# Designing a nanobody against a DUF3622 domain-containing protein

The target is a DUF3622 domain-containing protein from Alteromonadales.

Target sequence: MAQEKKFDYKVIQDGEKWHAEITRRVSARKTSVSKRKKGFESQEAAQQWGKEQLEVFLQNLQERNKRKADKRVVRNELEAKAAEKEEEYKAKRLAARLAAEEDQEQDEE

Starting nanobody, numbered sequentially along the chain: QVQLQESGGGLVQAGGSLTLSCAVSGLTFSEYSMGWFRQAPGKEREFVAAITAYGDDTYYTDSVKGRFTISRDNAKNTVFLQMNSLKPEDTAVYYCAADRLSIDDDITDEENYDYWGQGTQVTVSS

A model of the two together, with the target as the first chain:
Amino acid sequence: MAQEKKFDYKVIQDGEKWHAEITRRVSARKTSVSKRKKGFESQEAAQQWGKEQLEVFLQNLQERNKRKADKRVVRNELEAKAAEKEEEYKAKRLAARLAAEEDQEQDEE
Amino acid sequence: QVQLQESGGGLVQAGGSLTLSCAVSGLTFSEYSMGWFRQAPGKEREFVAAITAYGDDTYYTDSVKGRFTISRDNAKNTVFLQMNSLKPEDTAVYYCAADRLSIDDDITDEENYDYWGQGTQVTVSS
């Protein structure tokens, strides 16, 4: 269990109350807070919230990442179709130029 | 019902300044990272600046660093973009956006933003 957990939760005592945070490791020395809730009456209540909400957070992130991946597939397909259309246009222009050169040669002699 | 409403756009001379505001309702503002994006005519929408929900960290695209400052006022449910030393290439429609997950690595990706304003026009003349 190295320092490599990207998302985690932590519980922080604040006087007689507790709060919980969902955290993300940004670098070796920096974490950021993605979600926070204050005012728990016990450490155990804050820990339970942290565990449950970390699971919800990770599920929402997975859903976001899947939607982004699906959109990238669609974008790549559209770009591939556009590239095929451009190559088809270039091929048609080349064929027309070659046909015009052939006709010119026949007319010369 | 979530609403993001930009204001403060307009016409300004090059070298001038504008402050954009985005008033947010229908969500717990302090829990969202906020971003500004812009779209110039004929171009894809691009990231400008973002501010995290809890860490007060800010992020800027390279072309605006040192000129633009993002800030937020959680008491007013408002995010701001102070734009100084404006250039004609800053001309665009500026959009504010809200990110429920507040993930810093992805903060420049518009696909990570769940709610969007309608935009405000900024025009910088020579």

Every structure and outcome here comes from computer modelling and has not been checked by experiment.

## 1. Can the G55→D variant out-bind the starting design?

Prediction: Yes, it can. G55, in the nanobody's CDR2 loop, makes no lasting contact with the target. Aspartate supplies a side chain that rests against the target's S32 and hydrogen bonds to the backbone of V33, which probably helps secure the loop to this strand. This design becomes the current lead.

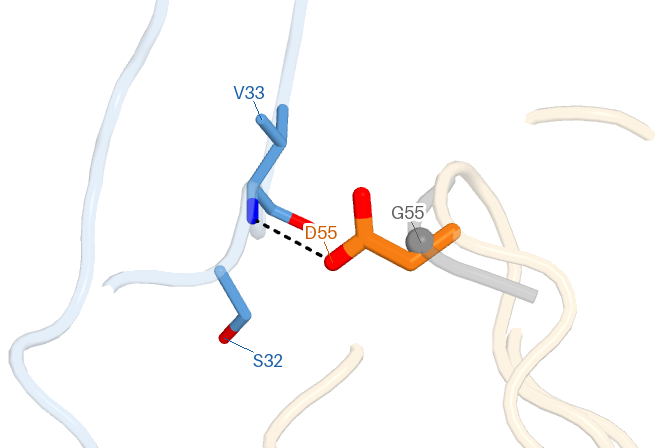
G55→D beside S32 and V33, with the old residue in gray, the new one in orange and target residues in blue. Only one of the repeated predictions is pictured each time, with dashes for its possible hydrogen bonds; the text counts only contacts that most of the models share.

## 2. Which way, if any, would L101→W + D105→E move binding?

Prediction: Downward. Both positions are in CDR3. L101 nestles against the target's helix at F57, N60, L61 and R64, while D105 forms salt bridges with the target's K6 and R24. The variant cannot be placed reliably. Glutamate keeps the charge, so tryptophan's bulk is the likelier problem, though the two are not tested separately.

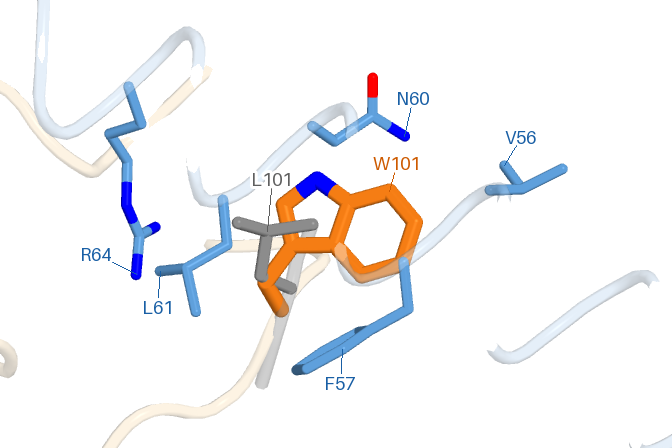
L101→W near the target's V56, F57, N60, L61 and R64.

## 3. Is D99→G + D104→Y deleterious to binding?

Prediction: Yes, severely. In the current lead, these CDR3 aspartates pair with the target's R64 and R24, respectively. The mutations remove both negative charges from beside a positive surface, a plausible reason why no dependable complex emerges.

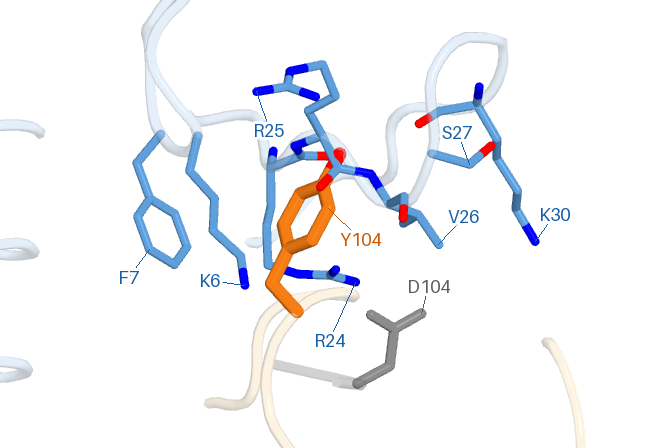
D104→Y laid onto the earlier design's pose, near the target's R24, V26 and K30.

## 4. Can the D105→N variant beat the current lead?

Prediction: No, it roughly ties. Asparagine has aspartate's shape without its charge. It still touches the target's R24, but the salt bridges to K6 and R24 disappear. Those bridges evidently add little, as is common for charge pairs exposed to water. The lead keeps D105.

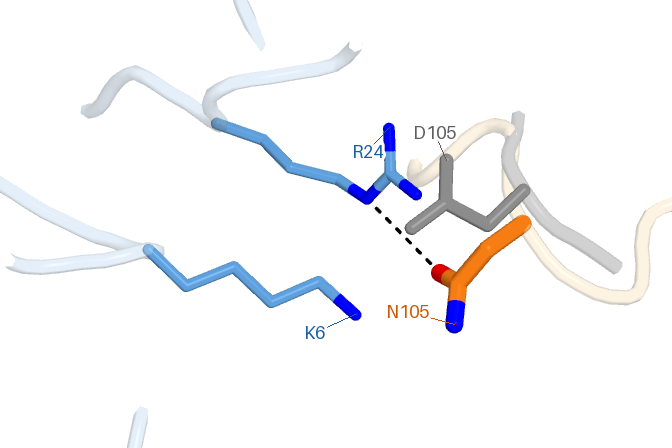
D105→N beside the target's K6 and R24.

## 5. In what direction, if any, would L101→K + D105→G shift binding?

Prediction: Steeply downward, with no trustworthy pose. Lysine brings a positive charge to a site that lies against the target's hydrophobic F57 and L61 and close to R64. Glycine removes the side chain at 105. Since the charge there seemed dispensable in design 4, suspicion falls mainly on the lysine.

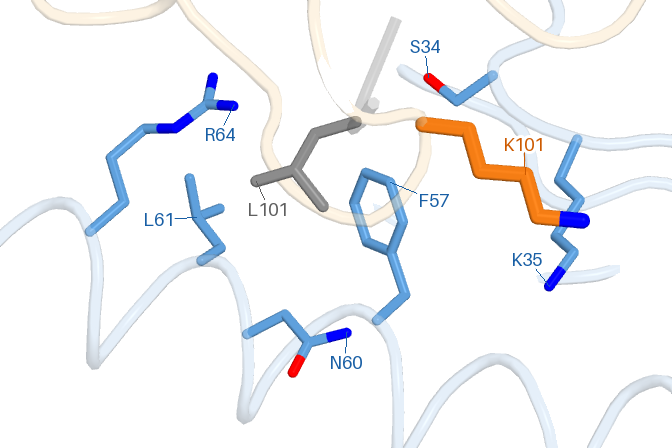
L101→K overlaid on the earlier design's pose, by the target's F57, N60, L61 and R64.

## 6. Does D57→S + D105→T harm binding?

Prediction: Yes, it does. The nanobody's D57, in CDR2, forms a salt bridge with the target's K30. Serine cannot keep that pairing, and threonine leaves position 105 neutral and branched. The model finds no convincing arrangement, perhaps because too much attraction to the basic target is lost at once.

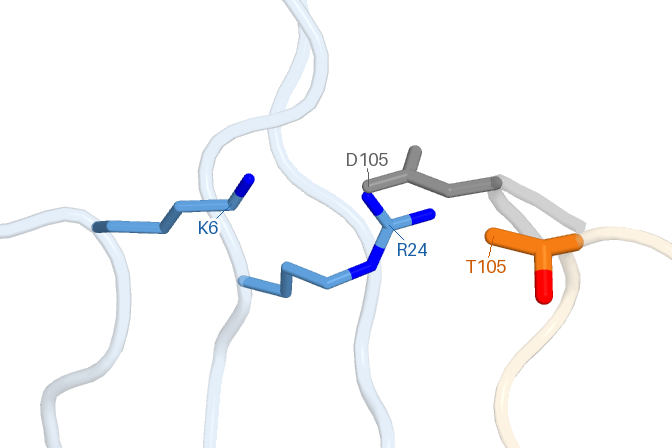
D105→T next to the target's K6 and R24.

## 7. Can the D99→K + S102→T variant out-bind the current lead?

Prediction: No, it falls far short. Lysine turns the nanobody's salt bridge with the target's R64 into a likely repulsion. Threonine adds a methyl group where CDR3's S102 lies against the target's S34 and makes a backbone hydrogen bond. Either could contribute, and the binding mode is too uncertain to say which.

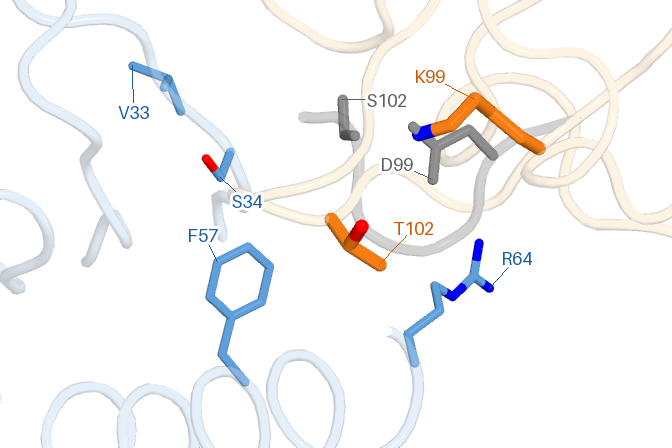
S102→T and D99→K with the target's V33, S34, F57 and R64.

## 8. Where would Y54→T + N112→Q take binding?

Prediction: Downward. Y54, in CDR2, covers the target strand from V33 to R36 and hydrogen bonds to the R36 backbone. N112, in CDR3, hydrogen bonds with the target's R64 and K68. No reliable pose remains. Threonine offers less hydrophobic surface, and the longer glutamine may misplace its amide.

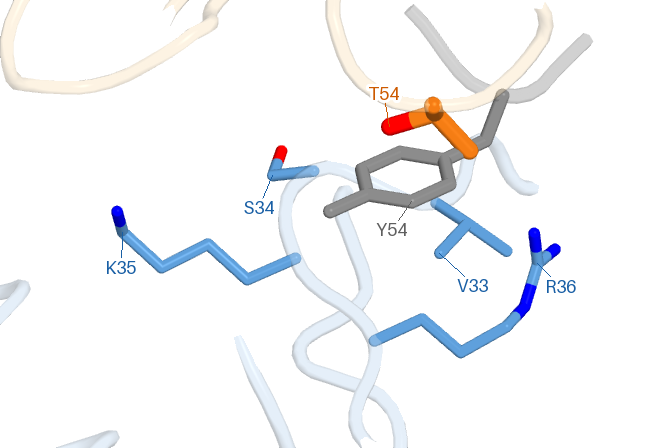
Y54→T along the target's V33, S34, K35 and R36.

## 9. Is L101→H + I103→P detrimental to binding?

Prediction: Yes, strongly. The nanobody's L101 and I103 share a hydrophobic patch around the target's F57 and L61, with I103 also reaching F7. Histidine is more polar than leucine, and proline constrains the backbone. Disturbing both contacts may explain why the model cannot settle on a complex.

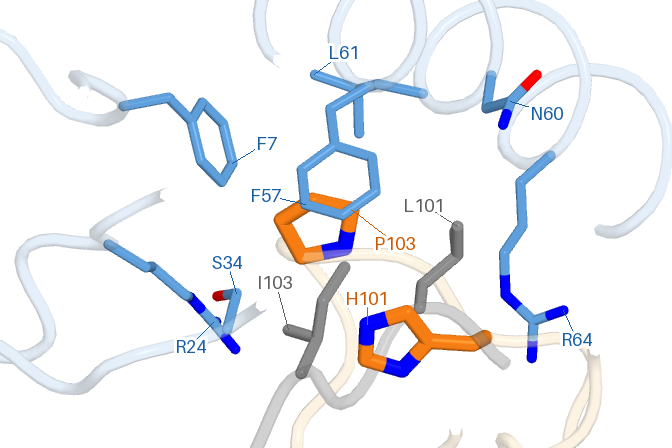
I103→P and L101→H near the target's F7, F57, L61 and R64.

## 10. Can the Y54→N + S102→R variant overtake the current lead?

Prediction: No, it falls short, and its placement is unclear. Asparagine replaces the ring lying along the target's V33 to R36 with a small polar group. Arginine puts a long, positive side chain by the target's S34, near K35 and R36. Lost packing, crowding and repulsion are all plausible causes.

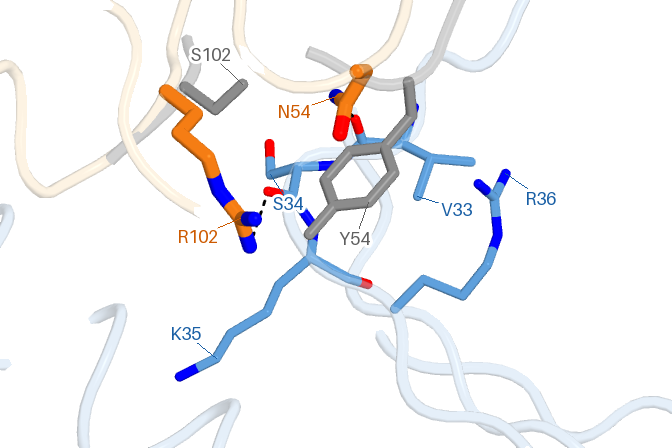
Y54→N and S102→R beside the target's V33 to R36.

## 11. Which way, if any, would L101→F + S102→G push binding?

Prediction: Downward. F101 touches the target's N60 and R64 but loses F57 and L61. G102 gives up the hydrogen bond to S34 and only grazes R64.

The nanobody shifts as a whole: its Y54 leaves V33, K35 and R36 for the target's F57, and its D55 and D57 pair with R24. These new contacts apparently do not make up for the old ones.

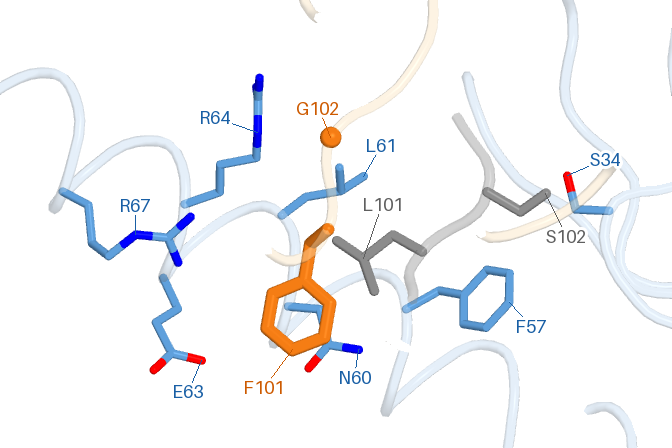
L101→F and S102→G near the target's S34, F57, N60, L61 and R64.

## 12. Is Y54→F + D105→G deleterious to binding?

Prediction: No, it is advantageous. Phenylalanine keeps the contacts from V33 to R36 on the target, losing the hydrogen bond to R36. G105 has no stable contact, while the nanobody's neighbouring D104 switches from R24 to K30 and settles against S32.

Glycine may let the loop relax, or the less polar ring may suit the strand better. Both mutations carry forward into the new lead.

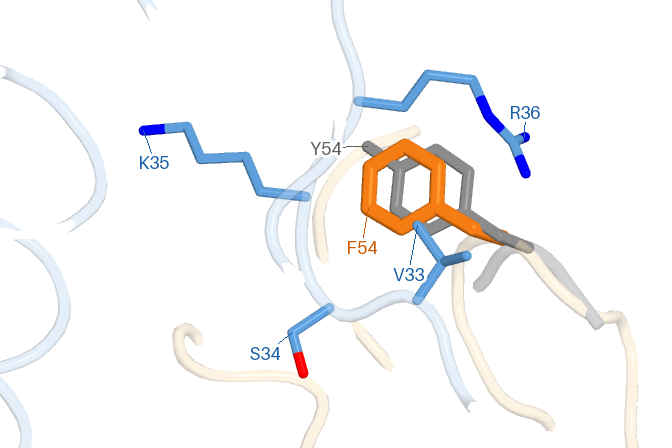
Y54→F against the target's V33, S34, K35 and R36.

## 13. Can the D55→R variant out-bind the current lead?

Prediction: No, it comes up short. Arginine trades the hydrogen bond to the target's V33 backbone for one to T31, and the nanobody's D104 loses its salt bridge with K30. A positive side chain is probably a poor match for a strand already rich in lysine and arginine.

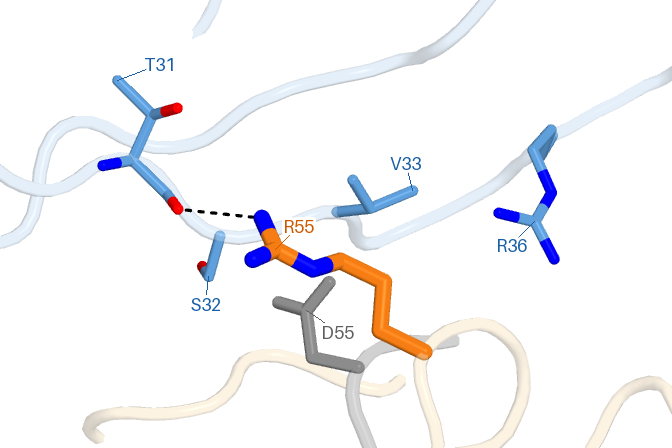
D55→R near the target's T31, S32, V33 and R36.

## 14. In what direction, if any, would D55→V + D106→F move binding?

Prediction: Sharply downward, leaving no credible pose. Valine's side chain cannot make D55's hydrogen bond to the target's V33. D106, in CDR3, has no regular target partner, so its contacts do not explain any cost there. Losing two negative charges may matter even so.

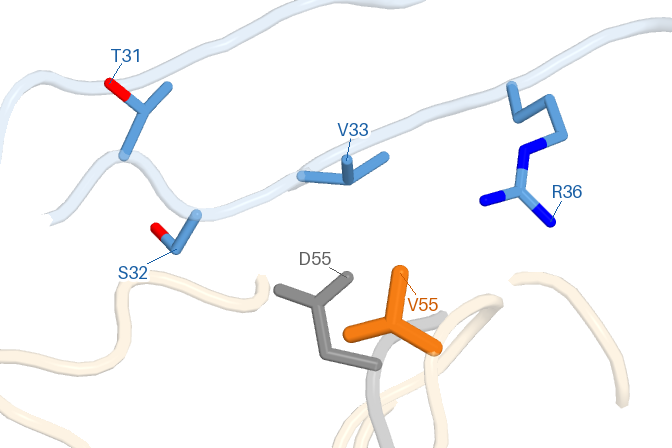
D55→V by the target's T31, S32, V33 and R36.

## 15. Does L101→N weaken binding?

Prediction: Yes, greatly. Asparagine is close to leucine in size but polar, and this mutation alone leaves the complex unresolved. It is the clearest sign that the target's F57 and L61 favor a hydrophobic partner at nanobody position 101.

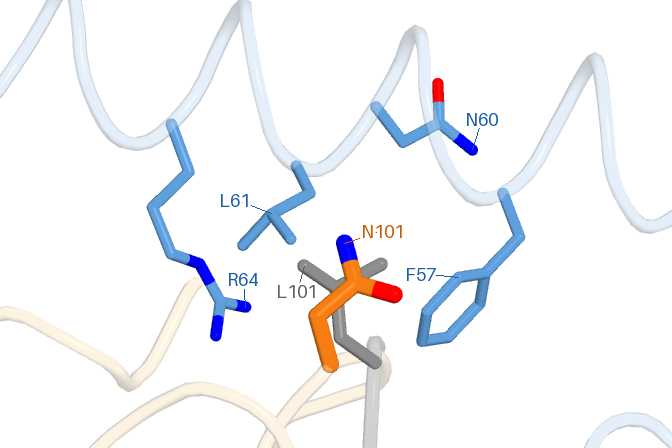
L101→N placed on the earlier design's pose, facing the target's F57, N60, L61 and R64.

## 16. Can the F54→V + R100→W variant beat the current lead?

Prediction: Yes, it can. Valine, though smaller, still contacts the target's V33 to R36. In CDR3, R100 only brushes the target's N60 and R64, whereas W100 lies against K35, Q53, V56, F57 and N60 and makes a backbone hydrogen bond to K35.

Other nanobody contacts rearrange. E31, in CDR1, gains a backbone hydrogen bond to K35, D55 swaps V33 for a salt bridge with R36, and D106 replaces D99 as R64's salt-bridge partner.

Tryptophan spanning strand and helix is an appealing explanation, but neither mutation is tested alone. Both join the lead.

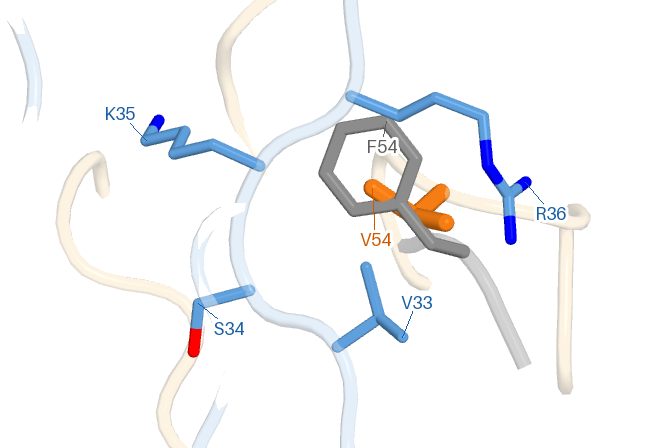
F54→V along the target's V33, S34, K35 and R36.

## 17. Which way, if any, would D106→W send binding?

Prediction: Far downward. In the current lead, D106 pairs with the target's R64. Tryptophan removes that charge and adds considerable bulk, and the model no longer places the nanobody with any certainty. As design 14 also hints, this position seems poorly suited to a large aromatic residue.

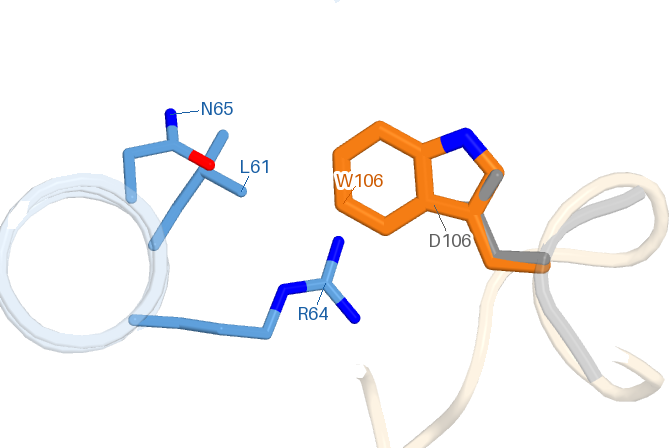
D106→W superimposed on the earlier design's pose, near the target's L61, R64 and N65.

## 18. Is S102→F harmful to binding?

Prediction: Yes, it is. The backbone hydrogen bond to the target's S34 survives, but the ring adds no contact. The target's R64 loses its salt bridge with the nanobody's D106 and returns to D99. The larger side chain may be nudging CDR3 out of place.

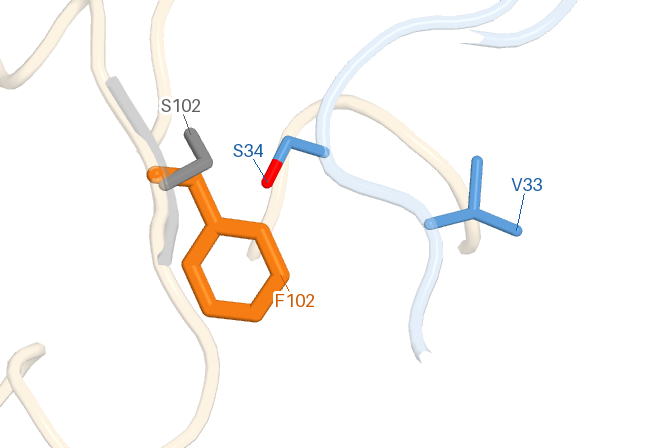
S102→F beside the target's V33 and S34.

## 19. Can the S102→H variant out-bind the current lead?

Prediction: No, it falls short. Histidine also keeps the bond to the target's S34, and R64 again switches from the nanobody's D106 to D99. The nanobody's I103 also loses contact with F57. With polar and nonpolar rings both faring worse, size looks like the issue.

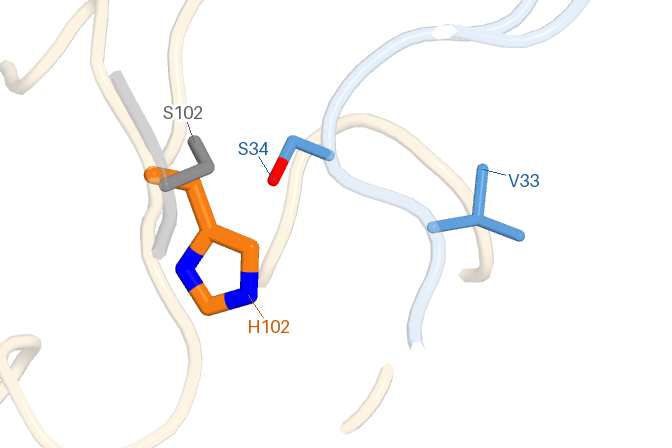
S102→H next to the target's V33 and S34.

## What this target wants from a binder

Design 16 is the best overall, carrying Y54→V + G55→D + R100→W + D105→G relative to the start. It is predicted to bind far better than the starting nanobody, with moderate confidence in the modelled interface.

Final sequence: QVQLQESGGGLVQAGGSLTLSCAVSGLTFSEYSMGWFRQAPGKEREFVAAITAVDDDTYYTDSVKGRFTISRDNAKNTVFLQMNSLKPEDTAVYYCAADWLSIDGDITDEENYDYWGQGTQVTVSS

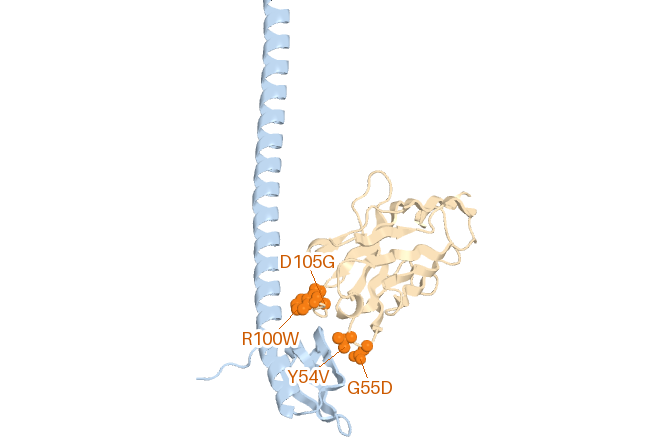
The final complex, with the target in pale blue, the nanobody in pale orange and side chains that differ from the start as orange spheres.

The predictions favor a hydrophobic centre in CDR3, with the nanobody's W100, L101 and I103 gathered around the target's F57. Leucine is the best-supported choice at 101, where every replacement, polar or aromatic, appears in a poorer design. Serine suits 102, which meets the target's S34 through the backbone and fares worse with rings.

Along the target's V33 to R36 strand, they favor a nonpolar residue at nanobody position 54, which need not be aromatic, and aspartate at 55.

Around this centre, they favor acidic nanobody residues facing the target's basic ones: D55 with R36, D104 with K30 and D106 with R64. D109 with K68, E111 with R75 and N112's hydrogen bonds to R64 and K68 complete the modelled rim, though none is tested alone. Not every salt bridge matters, since position 105 does without its charge.

The changes to avoid, going by these predictions, are polarity at 101, bulk at 102 or 106, and positive charge at 55.